# Reading a minibinder interface, one mutation at a time

The target is a tautomerase family protein from Pseudomonadota: MAQGVTVVFLHRPAAVYVAGAPSPSPRYRIVPTVPEGQYTEASRAALVKDVTDAVVRADGGSFEDVAPQVWVFPTEIPDGQWGSRGVIRPLPDIQAFIAGEHEREVGEERLARRRRVKALELLGGALDAARRGVD

The starting binder is a 72-residue miniprotein: SNNLSNEEKEKFLRKVFKKVLDYIVYYKKQGLKDEANFFIKEFEEAYKELEEILGISGEEILEEVKKERFGQ

Here is the predicted structure of the unmutated complex.
């Protein structure tokens, strides 16, 4: 894994409000962002668990006290929506940049697989809409 | 559909066909021939079923959409 190209954006807000009142304890929002097609249901679940455990460990409190304050939003960026150095970059190029050139083909395959699923959902949705429009 | 005019059914099919062609063009531009062929086969099956459900022919509409996308 190409650790040298991982980018972390650290934000420290001046205040955090919960239910309209200032939070008495730290709140953590982690948004791991990857190209479209990279997550599976299983990998998202594992990532959330691992990130939460890491934050709890770094905080120093107990899991019971700290984990409720940790929100993790595994996020995918659709192809055509990732800009770098002033231009929109194809997601396989981003995957190769982040994870190494050997990952370019993996990125292409994952994107194509996700798009195949979406394309088939389009056909199924069209049939469902036609049936519902008839009754 | 009992609730749709033929004009509305044609508009619906046109919208679907435009989206289908977007996917096919994407696959071909990426060199993903097997994916394109698979999706075309699935579309052909869905297309026939759509015509049966809607009670209209989509052939002229599909040709118009292809012409708009790829030119004369």
């Amino acid at each position: 894994m190409a650790q040298g190209v991982t980018v972390v954006f650290l934000h420290r807000p001046a205040a955090v409000y919960v239910a309209g009142a200032p939070s008495p304890s730290p709140r953590y929002r982690i948004v791991p962002t990857v190209p479209e097609g990279q997550y599976t249901e299983a990998s998202r679940a594992a990532l959330v668990k691992d990130v939460t455990d890491a934050v709890v460990r770094a905080d120093g409190g107990s899991f019971e006290d700290v984990a409720p304050q940790v929100w993790v939003f595994p996020t995918e960026i659709p192809d055509g929506q990732w800009g770098s150095r002033g231009v929109i970059r194809p997601l396989p190029d981003i995957q190769a940049f982040i994870a190494g050139e050997h990952e370019r083909e993996v990125g292409e395959e994952r994107l194509a697989r996700r798009r195949r699923v979406k394309a088939l959902e389009l056909l199924g949705g069209a049939l469902d809409a036609a049936r519902r429009g008839v009754d | 559909s009992n609730n749709l005019s033929n004009e509305e059914k044609e508009k619906f099919l046109r919208k679907v066909f435009k989206k289908v062609l977007d996917y096919i063009v994407y696959y071909k531009k990426q060199g993903l021939k097997d994916e394109a062929n698979f999706f075309i086969k699935e579309f052909e099956e869905a297309y026939k079923e759509l015509e049966e459900i809607l009670g209209i022919s989509g052939e002229e509409i599909l040709e118009e959409v292809k012409k708009e996308r790829f030119g004369q």

The target site is a largely helical stretch from Leu111 to Arg131, with Asp79, Gly133 and Val134 in loops. It mixes leucines and alanines with positively charged side chains.

Every structure and binding outcome here is a prediction, with no experiment behind it. Each design is compared with the parent sequence, meaning the best so far. The first parent has no reliably modelled position on the target.

## Design 1: p.Phe38Asn

How would you characterise the impact of p.Phe38Asn, in the binder's second helix, on the modelled bound state?

Result: It is predicted to be destabilised, so the parent stays. A small polar amide replaces a hydrophobic ring, but neither version docks convincingly, so contacts cannot explain the drop.

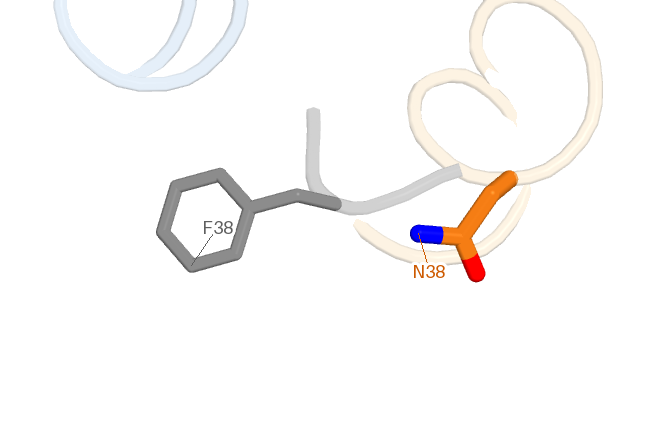
p.Phe38Asn, with the old binder overlaid on the new pose and no target residue near enough to draw; close-ups show old side chains gray, new ones orange and target residues blue. Here and below, any dashes link polar atoms that lie close in one sampled model; some don't hold up in repeat predictions, and the text doesn't count them.

## Design 2: p.Tyr27Phe

Imagine a binder that differs from the parent only by p.Tyr27Phe, in the first helix. How would its predicted affinity compare?

Result: Predicted affinity is far higher, and this becomes the parent sequence. The binder now has a defined pose, with Phe27 against target Arg115, Arg116 and Ala119. Only a hydroxyl has gone. Alanine and the hydrocarbon stems of arginines can form a greasy surface, where burying that polar group was probably costly.

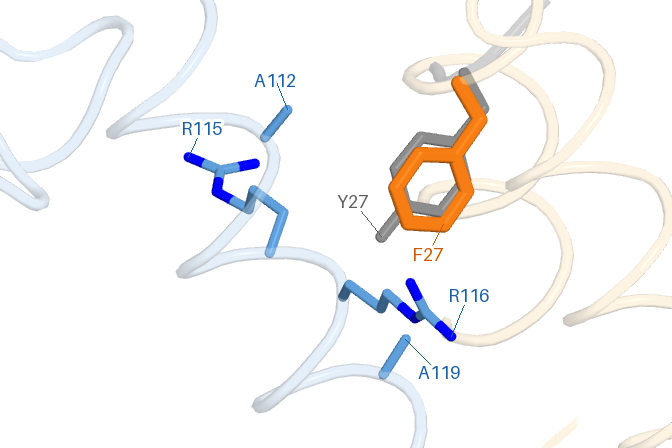
p.Tyr27Phe with target Ala112, Arg115, Arg116 and Ala119.

## Design 3: p.Glu42Lys

True or false: p.Glu42Lys, in the second helix, would cost some predicted binding.

Result: False; predicted binding is retained, and the parent stays. Both side chains lie against target Leu120. That contact probably uses their hydrocarbon stems, leaving the charged tip free to vary.

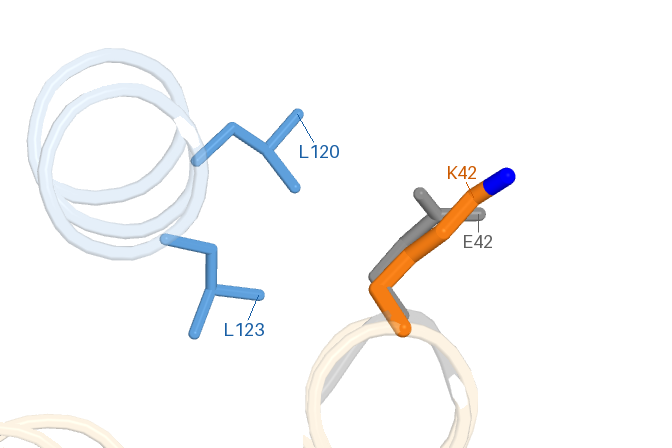
p.Glu42Lys with target Leu120 and Leu123.

## Design 4: p.Glu42Arg

Is it true that p.Glu42Arg would leave predicted binding unaffected?

Result: Yes, it is essentially unaffected in the model. Arginine also keeps the contact with target Leu120. Elsewhere, binder Glu35 gains a salt bridge to target Arg116, without a clear overall benefit. The parent keeps Glu42.

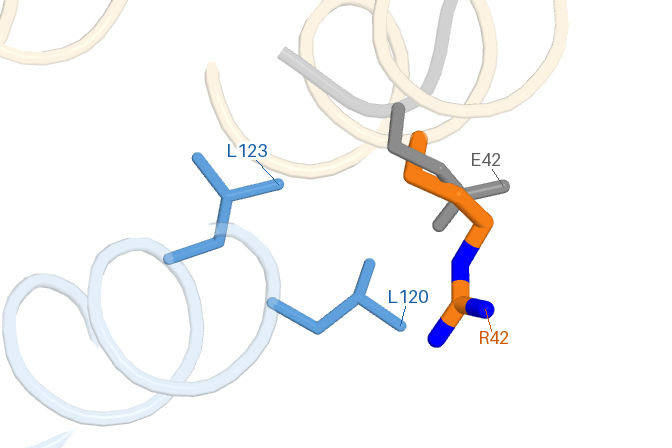
p.Glu42Arg with target Leu120 and Leu123.

## Design 5: p.Lys19Gln

What does p.Lys19Gln, in the first helix, do to the modelled bound state?

Result: Its predicted stability barely changes, and Lys19 stays. Glutamine rests against target Leu122 as lysine does, suggesting that the positive charge is dispensable.

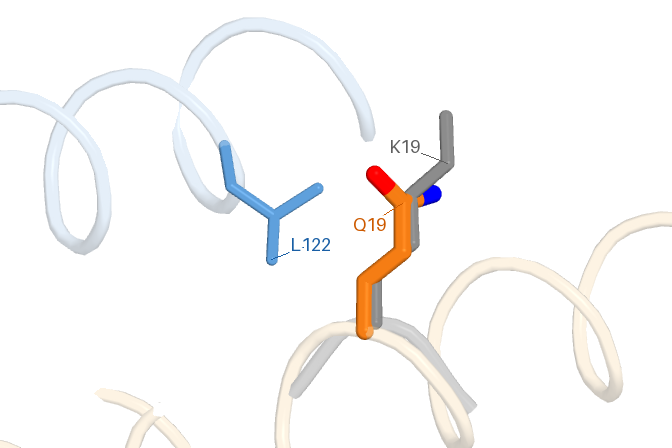
p.Lys19Gln with target Leu122.

## Design 6: p.Glu35Asp + p.Tyr47Lys

Picture the parent with p.Glu35Asp + p.Tyr47Lys, both in the second helix. How would its predicted affinity compare?

Result: Predicted affinity is higher, and both mutations enter the parent sequence. Glu35 only grazes target Arg116, whereas the shorter Asp35 sits against it and forms a salt bridge. Position 47 has no lasting target contact as tyrosine or lysine. The bridge is a plausible explanation, but neither mutation is tested alone, so the credit belongs to the pair.

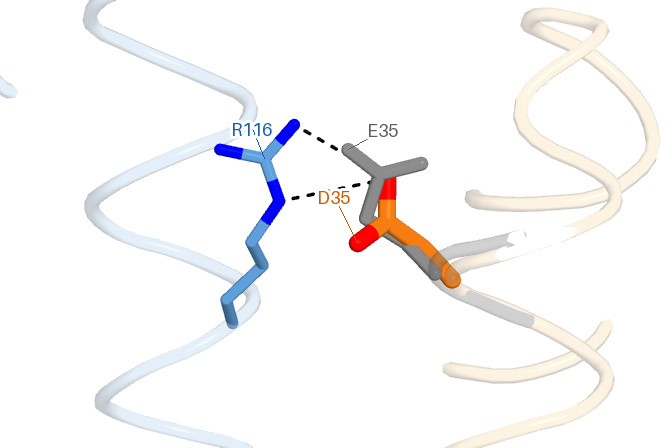
p.Glu35Asp with target Arg116.

## Design 7: p.Phe27Glu

True or false: p.Phe27Glu would sacrifice some predicted binding.

Result: True, and the predicted loss is large, so Phe27 stays. The ring's contacts with target Arg115, Arg116 and Ala119 give way to an uncertain pose. An acid might seem a natural partner for two arginines, but together with the tyrosine result, this suggests that the spot needs a nonpolar surface.

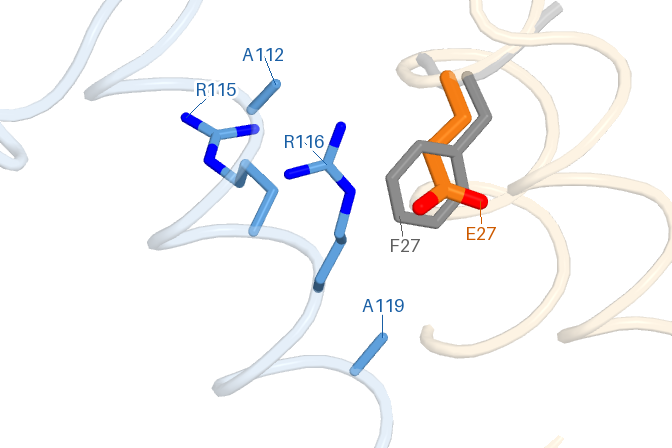
p.Phe27Glu, overlaid on the parent's pose, with target Ala112, Arg115, Arg116 and Ala119.

## Design 8: p.Leu50Ile

Would p.Leu50Ile, in the second helix, leave predicted binding unaffected?

Result: Yes, predicted binding is about the same, and Leu50 stays. Isoleucine keeps leucine's contacts with target Ala126 and Leu127 and adds Ala130, while binder Ala46 reaches target Leu127. Either hydrophobic shape seems to suit this patch.

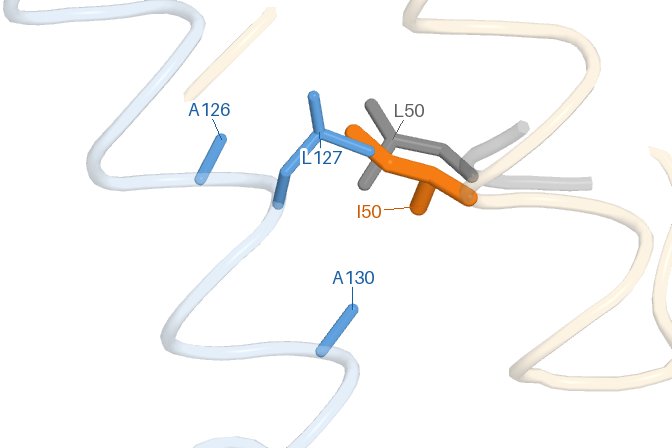
p.Leu50Ile with target Ala126, Leu127 and Ala130.

## Design 9: p.Glu60Lys

How does p.Glu60Lys, in the third helix, affect the modelled bound state?

Result: It is predicted to be essentially unaltered, so the parent stays. Neither residue makes a persistent target contact, which probably explains why reversing the charge matters so little.

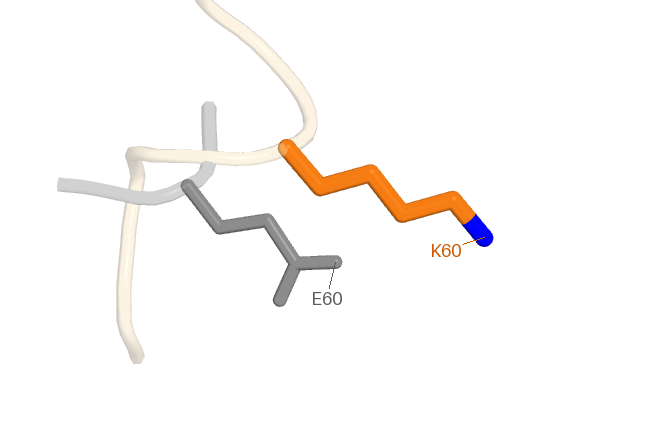
p.Glu60Lys, with no target residue near enough to draw.

## Design 10: p.Glu49Phe

Suppose the only change is p.Glu49Phe, in the second helix. How would predicted affinity compare?

Result: Predicted affinity is comparable, and Glu49 stays. Glutamate lies against target Leu127 and forms a salt bridge with Arg131. Phenylalanine loses the bridge and only brushes Leu127. The contacts do not explain the tie, though it suggests that this bridge is optional.

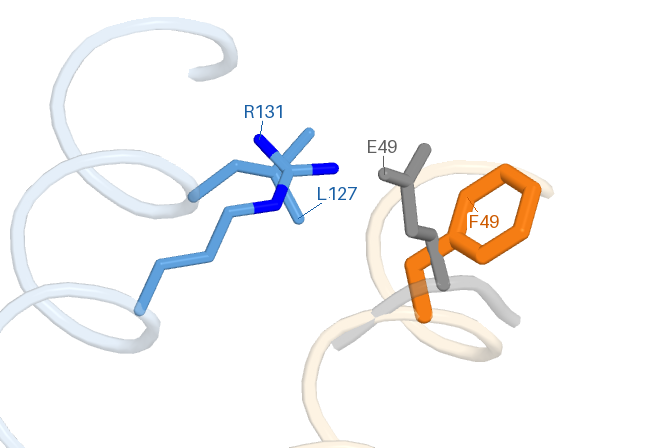
p.Glu49Phe with target Leu127 and Arg131.

## Design 11: p.Tyr26Trp

True or false: p.Tyr26Trp, in the first helix, would cost some predicted binding.

Result: False; it gains predicted binding and becomes the parent sequence. Both rings contact target Leu111, Ala112 and Arg115. Tyrosine hydrogen-bonds to the backbone of Ala112, while tryptophan bonds to target Asp79 instead. Its ring NH is a good donor for an acid, and the new partner, the broader ring or both may account for the gain.

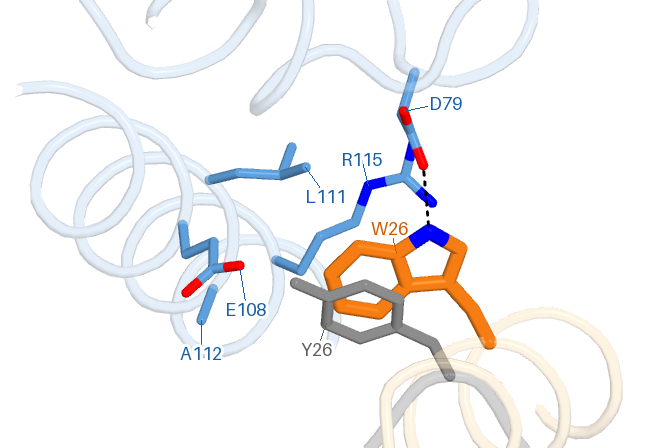
p.Tyr26Trp with target Asp79, Glu108, Leu111, Ala112 and Arg115.

## Design 12: p.Phe43Ser + p.Leu50Val

Is it true that p.Phe43Ser + p.Leu50Val, both in the second helix, would leave predicted binding unaffected?

Result: Yes, the prediction is much the same, and neither is kept. Ser43 still meets target Leu123, despite losing the ring. Val50 keeps target Leu127 and trades Ala126 for Ala130. This region seems to tolerate smaller side chains, although the pair could hide opposing effects.

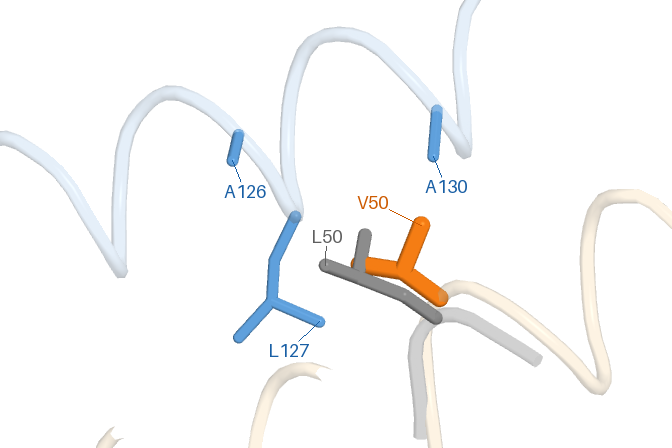
p.Leu50Val with target Ala126, Leu127 and Ala130.

## Design 13: p.Leu54Arg

How would you characterise the impact of p.Leu54Arg, in the second helix, on the modelled bound state?

Result: It is predicted to be strongly destabilised, so Leu54 stays. Leucine only skims target Ala130, and arginine holds no target contact, yet the interface shifts. Binder Glu42 loses target Leu120, and binder Phe43 and Ala46 lose target Leu123. Binder Val16, Val20 and Phe39 gain target Leu122, Leu123 and Arg116, respectively. Perhaps leucine supports the arrangement of the binder's helices, which a long, charged side chain upsets.

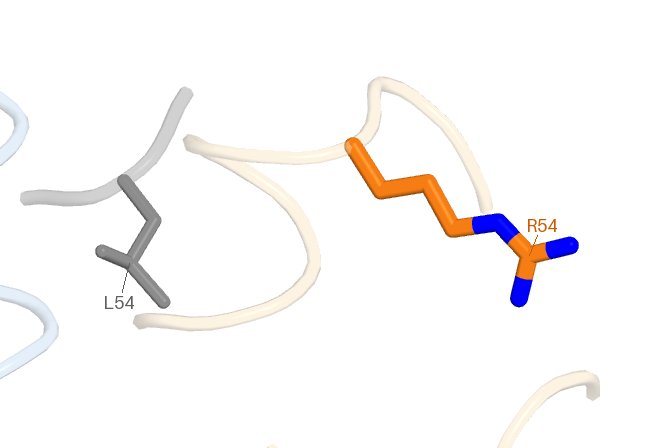
p.Leu54Arg, with the old binder overlaid on the new pose and no target residue near enough to draw.

## Design 14: p.Lys19Ala

Imagine the parent with only p.Lys19Ala. How would its predicted affinity compare?

Result: Predicted affinity is roughly unchanged, and the parent stays. Even alanine reaches target Leu122, while binder Ile53 picks up target Val134. With lysine, glutamine and alanine all tolerated, neither length nor charge appears important at position 19.

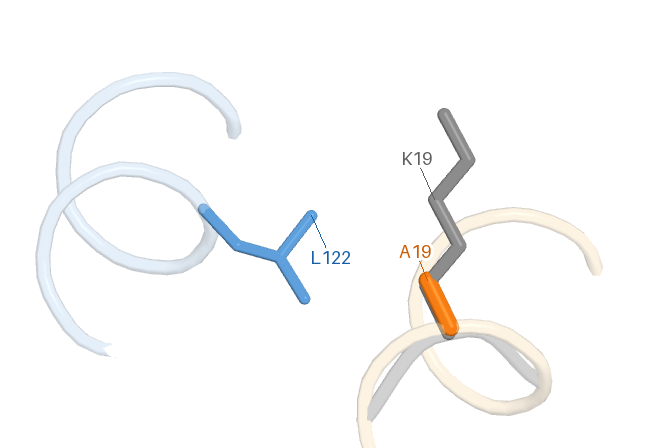
p.Lys19Ala with target Leu122.

## Design 15: p.Leu32Met

True or false: p.Leu32Met, in the loop between the first two helices, would cost some predicted binding.

Result: False; predicted binding holds about level, and Leu32 stays. Flexible methionine turns a glancing contact with target Ala112 into a fuller one, perhaps too peripheral to matter.

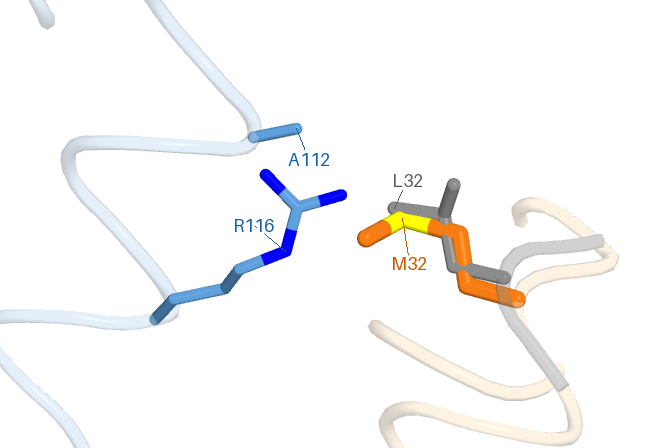
p.Leu32Met with target Ala112 and Arg116.

## Design 16: p.Phe38His + p.Leu50Ile

Would p.Phe38His + p.Leu50Ile leave predicted binding unaffected?

Result: Yes, it is essentially unaffected in the model, and neither is kept. The more polar His38 loses phenylalanine's contact with target Leu120. As in design 8, Ile50 adds target Ala130 and binder Ala46 gains target Leu127. Isoleucine alone was neutral there, hinting that the Phe38 contact is expendable in this parent.

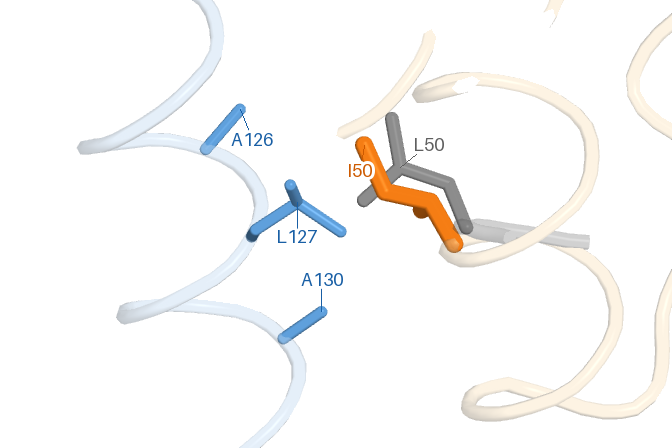
p.Leu50Ile with target Ala126, Leu127 and Ala130.

## What this target wants

Design 11 is the overall best, carrying p.Tyr26Trp + p.Tyr27Phe + p.Glu35Asp + p.Tyr47Lys. It has a confidently modelled interface and far better predicted binding than the start.

Its sequence is: SNNLSNEEKEKFLRKVFKKVLDYIVWFKKQGLKDDANFFIKEFEEAKKELEEILGISGEEILEEVKKERFGQ

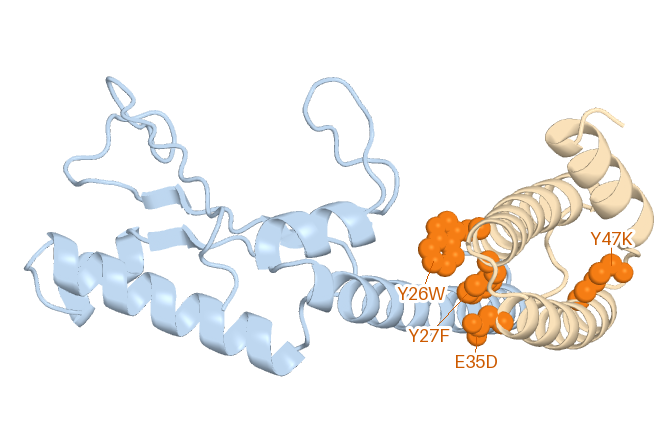
The final complex, with the target pale blue, the binder pale orange and side chains that differ from the start as orange spheres.

The predictions favor two helices laid along the target's helical site, anchored by aromatics. Binder position 27 wants a nonpolar ring against target Arg115, Arg116 and Ala119. Position 26 prefers tryptophan, which can hydrogen-bond to target Asp79. Asp35 pairs with target Arg116, though its benefit is seen only alongside Lys47.

Binder Phe12, Tyr23, Phe39 and Ile53, none of them varied here, extend the mostly hydrophobic contact from target Arg115 to Val134. Position 50 accepts leucine or isoleucine against target Leu127, while positions 19, 32, 42, 49 and 60 tolerate the replacements tried.

The predictions argue against tyrosine or glutamate at binder position 27, asparagine at 38 (tried only in the starting sequence) and arginine at 54, where leucine is best kept despite its slight contact with the target.